The target was an aspartyl/asparaginyl/proline hydroxylase domain-containing protein.

Target sequence: MRYDLEIIKRELTTLPWYKNQIYLQGSSKDMDPIEPTIGQNYLVVDETENKYNIPLFDIPYINGILEEHKLVRTRLMKMKPKTCYYWHNDKTKRLHIPIETHKHCFLLLGDERVHLPADGTAYVIDTTQKHTALNCSKIDRIHIVGAFQ

Starting binder: GDDYKVPGHGSGGKINREDLREFFELVDEFADIEDDEENEEDMRERFRRLLKKVRRLKKKRESRGEDDEMLFMLIEVLMEMIEEALQ

Nothing was measured in the lab; every structure and every effect was predicted by computation.

## Variant 1

The binder received G13→N, E69→N, L74→D and M81→L. G13 had grazed target Y86, E69 had paired with K130, L74 had packed against C84 and L134, and M81 against H104, F106 and C136. The set was predicted to be strongly deleterious. Neither asparagine held a contact, L81 lost target H104, and D74 only skimmed its neighbours. Placing a charge in hydrophobic surroundings was one plausible cost.

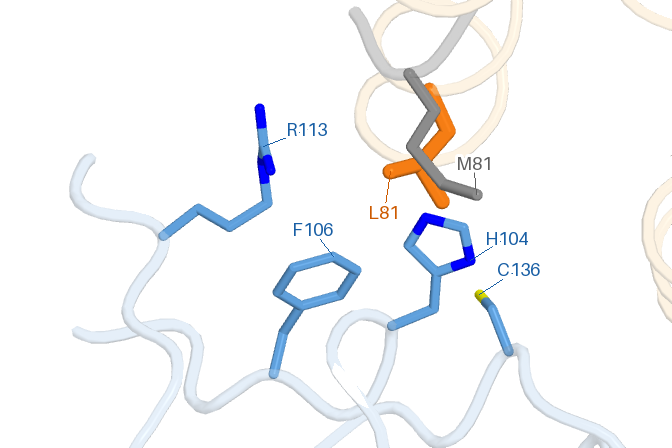
M81→L beside target H104, F106, R113 and C136, with the old side chain gray, the new one orange and target residues blue. In every panel, a dashed line is a polar contact in that particular model; the text counts only contacts that most of the models share.

## Variant 2

D28→R, L74→E and V77→I came next. D28 had formed a salt bridge with target K82, while L74 and V77 shared L134, with V77 also reaching F106, L108 and R113. Again the prediction was strongly deleterious. I77 kept its partners and E74 hydrogen-bonded to target W87, but R28 put a positive charge against K82. That reversal and partial burial of the glutamate were both suspects.

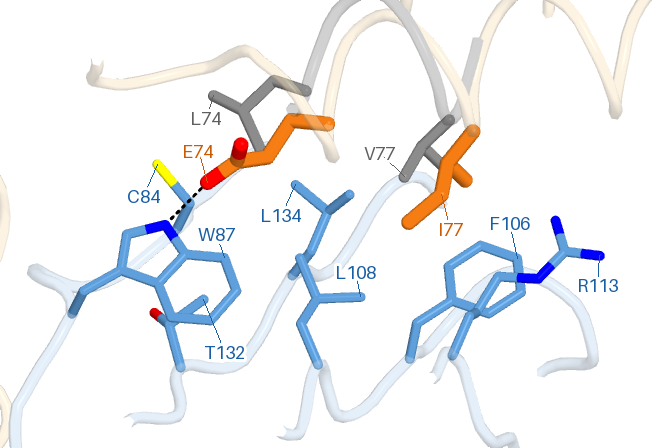
V77→I and L74→E among target W87, F106, L108, R113 and L134.

## Variant 3

K5→S and V6→L altered the binder's strand, which met target Y86 and Y85, while L74→S shortened the side chain resting on C84 and L134. Together they were predicted to be deleterious. The strand retained its contacts, but S74 hardly reached target L134, suggesting that lost hydrophobic packing mattered.

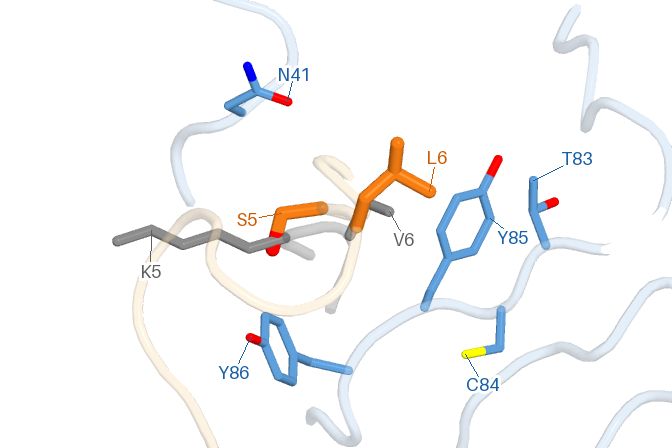
K5→S and V6→L near target C84, Y85 and Y86.

## Variant 4

This variant combined Y4→L, K5→R, F24→H and E80→S. Their former target partners were, respectively, Y85 and H88; the Y86 backbone; K82, T83 and L134; and R113. A strongly deleterious effect was predicted. The binder shifted, H24 retained only target K82, and S80 replaced a salt bridge with a hydrogen bond. Either loss could have contributed.

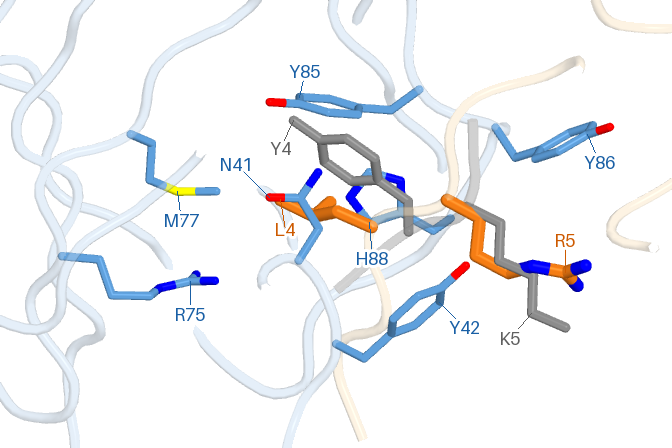
Y4→L and K5→R near target N41, Y42, M77 and Y86.

## Variant 5

P7→E replaced a proline lying against target C84, Y85 and Y86. The swap was predicted to be neutral, and the starting design remained the incumbent. The binder repositioned, with E7 taking over K5's backbone hydrogen bond to target Y86. Unlike proline, glutamate has a backbone NH to donate, and the new pairing may have offset the lost packing.

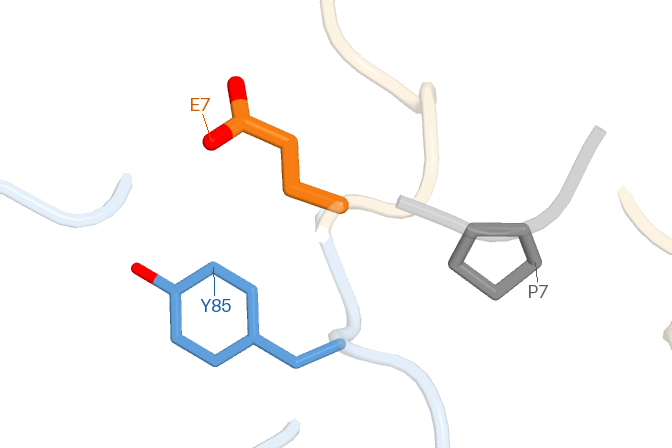
P7→E beside target Y85, with the old binder overlaid on the new pose.

## Variant 6

F24→W enlarged a first-helix aromatic that had touched target K82, T83 and L134. This swap was predicted to be beneficial, and the variant became the incumbent. W24 kept K82 and T83 and added C84, N135 and C136, although it and binder L74 and V77 all lost target L134. The broader indole ring probably covered this patch more fully.

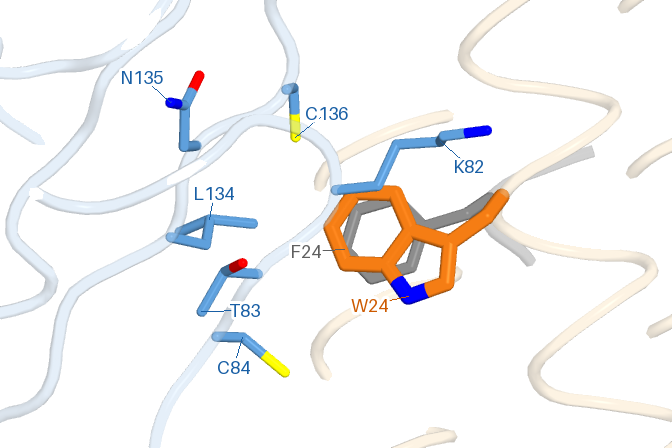
F24→W against target K82, T83, C84, L134, N135 and C136.

## Variant 7

P7→I revisited the proline on target C84, Y85 and Y86. The prediction was neutral, so the swap was not retained. In a shifted pose, I7 formed backbone hydrogen bonds with target C84 and Y86, while binder K5 moved from Y86 to K82 and C84. The strand apparently had more than one comparable way to pair.

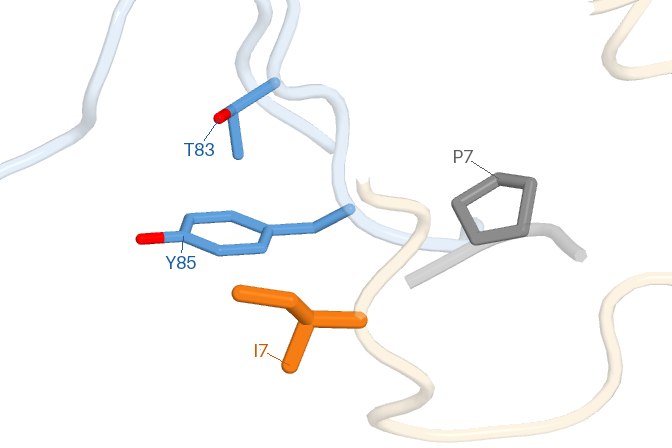
P7→I near target T83 and Y85, with the old binder overlaid on the new pose.

## Variant 8

Y4→H, P7→M and M81→F changed residues touching, respectively, target H88, the C84–Y86 stretch, and the H104/F106/C136 patch. The trio was predicted to be strongly deleterious. Yet H4 hydrogen-bonded to H88, M7 paired with the C84 backbone, and F81 added R113. Binder W24 lost target N135, but the contacts did little to explain so large a decline.

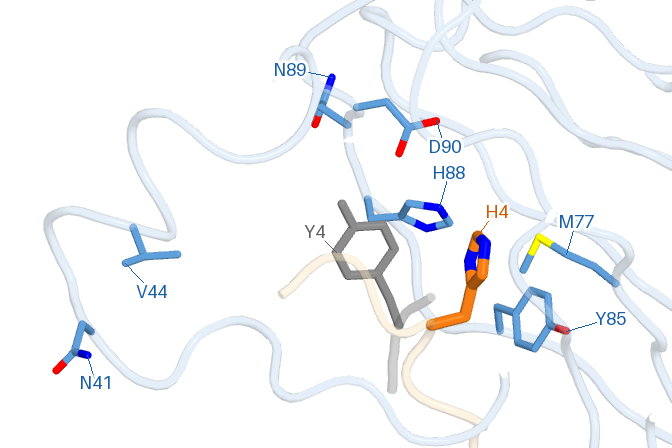
Y4→H near target M77, Y85 and H88.

## Variant 9

E34→T removed the binder glutamate paired with target K103. Alone, it was predicted to be deleterious. T34 held no lasting contact, probably because a short, uncharged side chain could not replace the salt bridge.

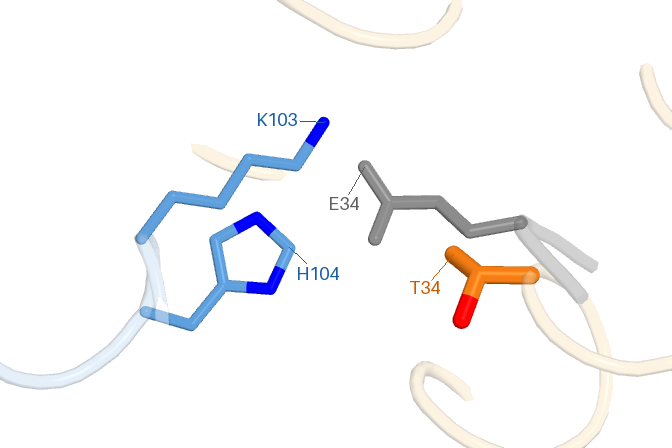
E34→T beside target K103 and H104.

## Variant 10

V6→I, P7→I and G13→D were introduced together. V6 had rested on target Y85, P7 on C84 through Y86, and G13 lightly on Y86. Predicted to be beneficial, all three entered the incumbent. I6 added target T83, I7 kept the packing and bonded to the C84 backbone, and D13 hydrogen-bonded to Y86. Since P7→I alone had been neutral, the gain presumably needed at least one of its companions.

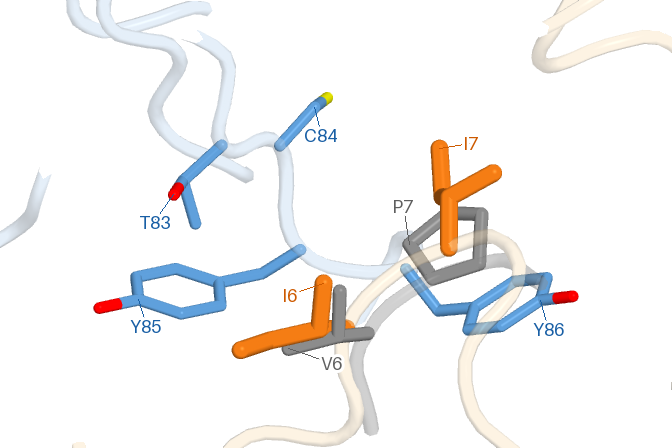
P7→I and V6→I along target T83, C84, Y85 and Y86.

## Variant 11

Four acidic binder residues changed: D2→S, D28→E, E34→D and E84→A. D2 had no stable partner by now; the others paired with target K82, K103 and R113, respectively. The combination was predicted to be deleterious. S2 brushed K82 and E28 preserved its salt bridge, but D34 and A84 lost theirs. At position 34, charge without sufficient reach seemed inadequate.

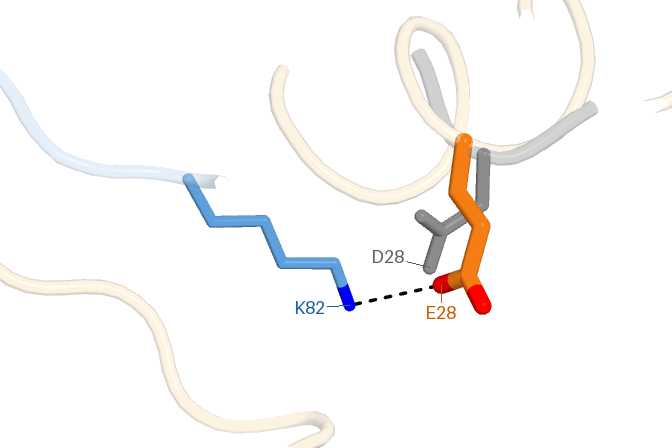
D28→E beside target K82.

## Variant 12

F30→R replaced the binder ring packed against target H104. The predicted effect was deleterious. R30 hydrogen-bonded to the histidine instead, which suggested that a flexible polar contact was a poor substitute for aromatic packing.

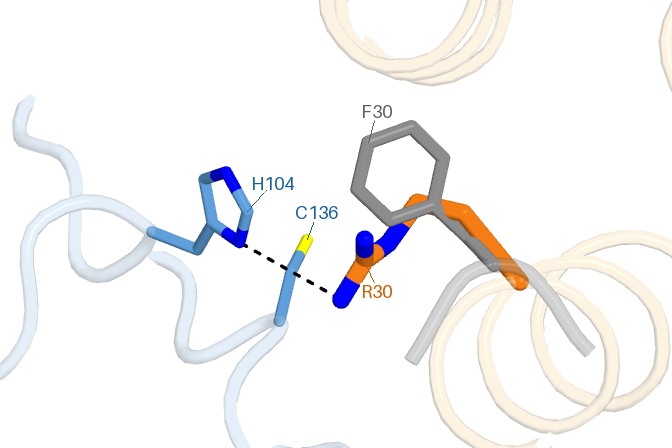
F30→R near target H104 and C136.

## Variant 13

E34→L put a hydrophobic residue in place of the partner of target K103. It was predicted to be deleterious. L34 merely grazed target H104. As with threonine and aspartate, the missing salt bridge was the likely cause.

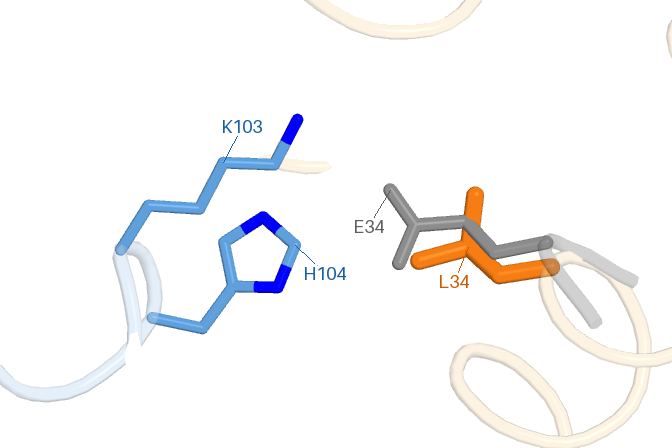
E34→L beside target K103 and H104.

## Variant 14

The swaps were K5→R, K14→N and E76→K. K5 had bonded to the backbone of target Y86; the other two lacked steady partners. The net effect was predicted to be neutral, leaving the incumbent in place. R5 paired with the backbone of target K82 and C84 but approached the positive K80, perhaps cancelling any gain. N14 and K76 made only glancing contacts.

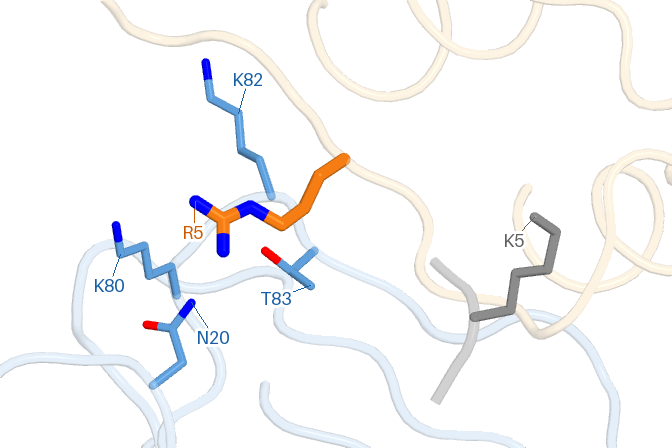
K5→R near target K80, K82 and T83, with the old binder overlaid on the new pose.

## Variant 15

I6→W, D28→E and L74→W altered residues touching target T83 and Y85, K82, and C84, respectively. The prediction came out strongly deleterious. The binder shifted, W6 lost target T83, W74 added L134, and E28 kept its salt bridge. One or both tryptophans may have been too bulky for the original fit.

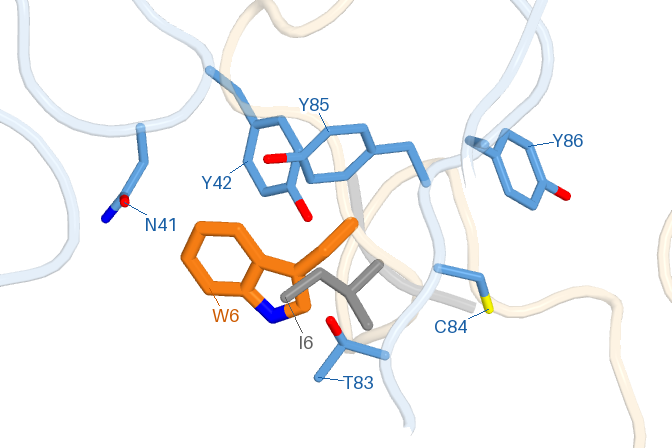
I6→W near target T83, Y85 and Y86.

## Variant 16

F30→H, E69→Q and E84→R followed. F30 had packed on target H104, E69 had touched W87 and paired with K130, and E84 had paired with R113. This set was predicted to be strongly deleterious. H30 and Q69 kept only faint contacts, and R84 faced the like charge of target R113. Weaker packing, lost salt bridges and repulsion probably added up.

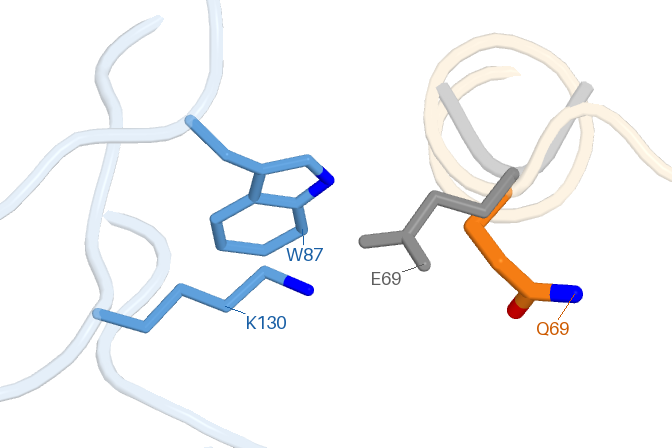
E69→Q beside target W87 and K130.

## Variant 17

Y4→F and M70→L joined K5→R and E76→K. Y4 had touched target M77, Y85 and H88, K5 the Y86 backbone, and M70 both Y86 and W87; E76 had no steady partner. The four were predicted to be beneficial and passed into the incumbent. F4 moved onto target K82, which also gained a salt bridge from binder D3. R5 hydrogen-bonded along target P81 through C84, L70 kept methionine's partners, and K76 brushed D111. Because K5→R and E76→K had appeared in a neutral variant, Y4→F or M70→L may have helped settle this arrangement.

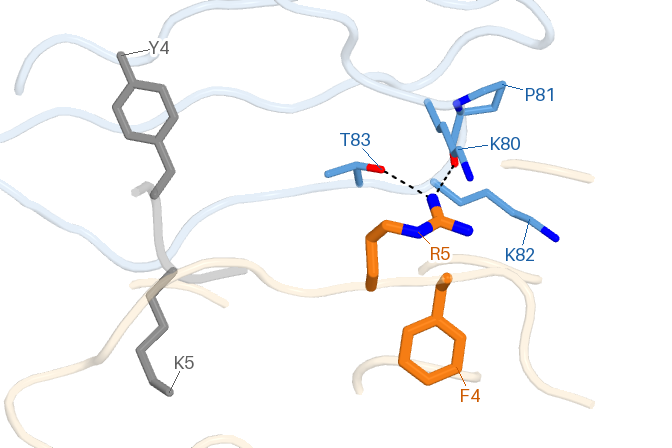
K5→R and Y4→F near target K80, P81, K82 and T83, with the old binder overlaid on the new pose.

## Variant 18

D3→W replaced the aspartate newly paired with target K82. The swap was predicted to be deleterious. W3 scarcely touched the lysine, and binder W24 lost target C84. Bulk apparently could not compensate for the lost charge pair.

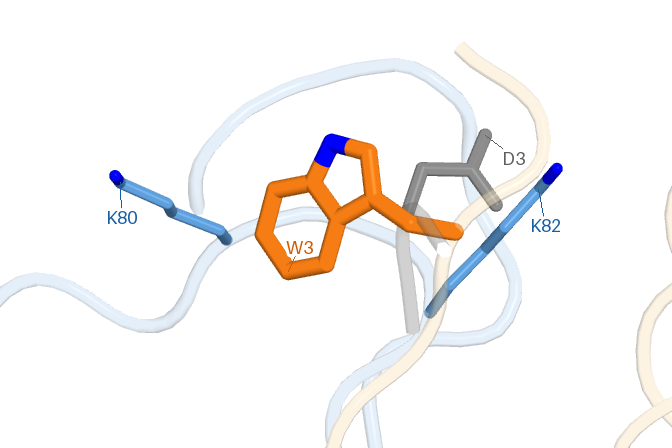
D3→W near target K80 and K82.

## What the predictions favored

Variant 17 was the best design, predicted to be far better than the start, with a confidently modelled interface. It carried Y4→F, K5→R, V6→I, P7→I, G13→D, F24→W, M70→L and E76→K.

Final binder: GDDFRIIGHGSGDKINREDLREFWELVDEFADIEDDEENEEDMRERFRRLLKKVRRLKKKRESRGEDDELLFMLIKVLMEMIEEALQ

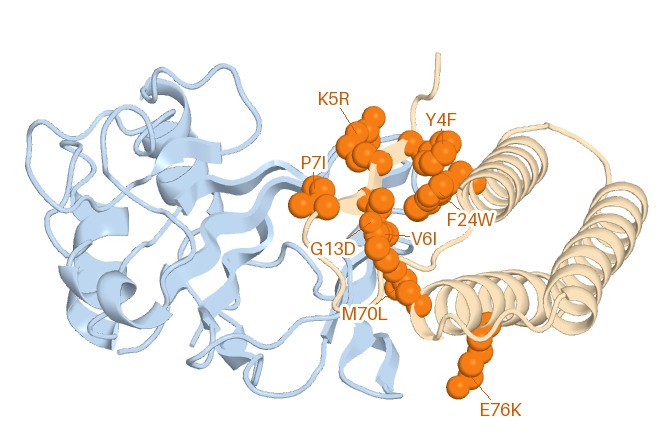
The final complex, with the target pale blue, the binder pale orange and side chains that differ from the start shown as orange spheres.

The predictions favored a binder strand paired with target K82 through Y86, using R5 for hydrogen bonds and I6 and I7 for packing, though these swaps helped only in combination. On the first helix, they favored a large aromatic at 24, the only swap beneficial on its own, and phenylalanine at 30 against target H104. On the third helix, aliphatic side chains at 70, 73, 74, 77 and 81 covered target Y86, W87, F106, L108, L134 and C136.

Around this core, binder acids met target bases: D3 and D28 with K82, E34 with K103, D32 and D35 with K138, E69 with K130, and E80 and E84 with R113. Single swaps supported D3 and E34 most directly. The predictions argued against removing those charges and, on evidence from combined swaps only, against shortening E34, placing arginine opposite target K82 or R113, or giving position 74 a polar or very bulky side chain.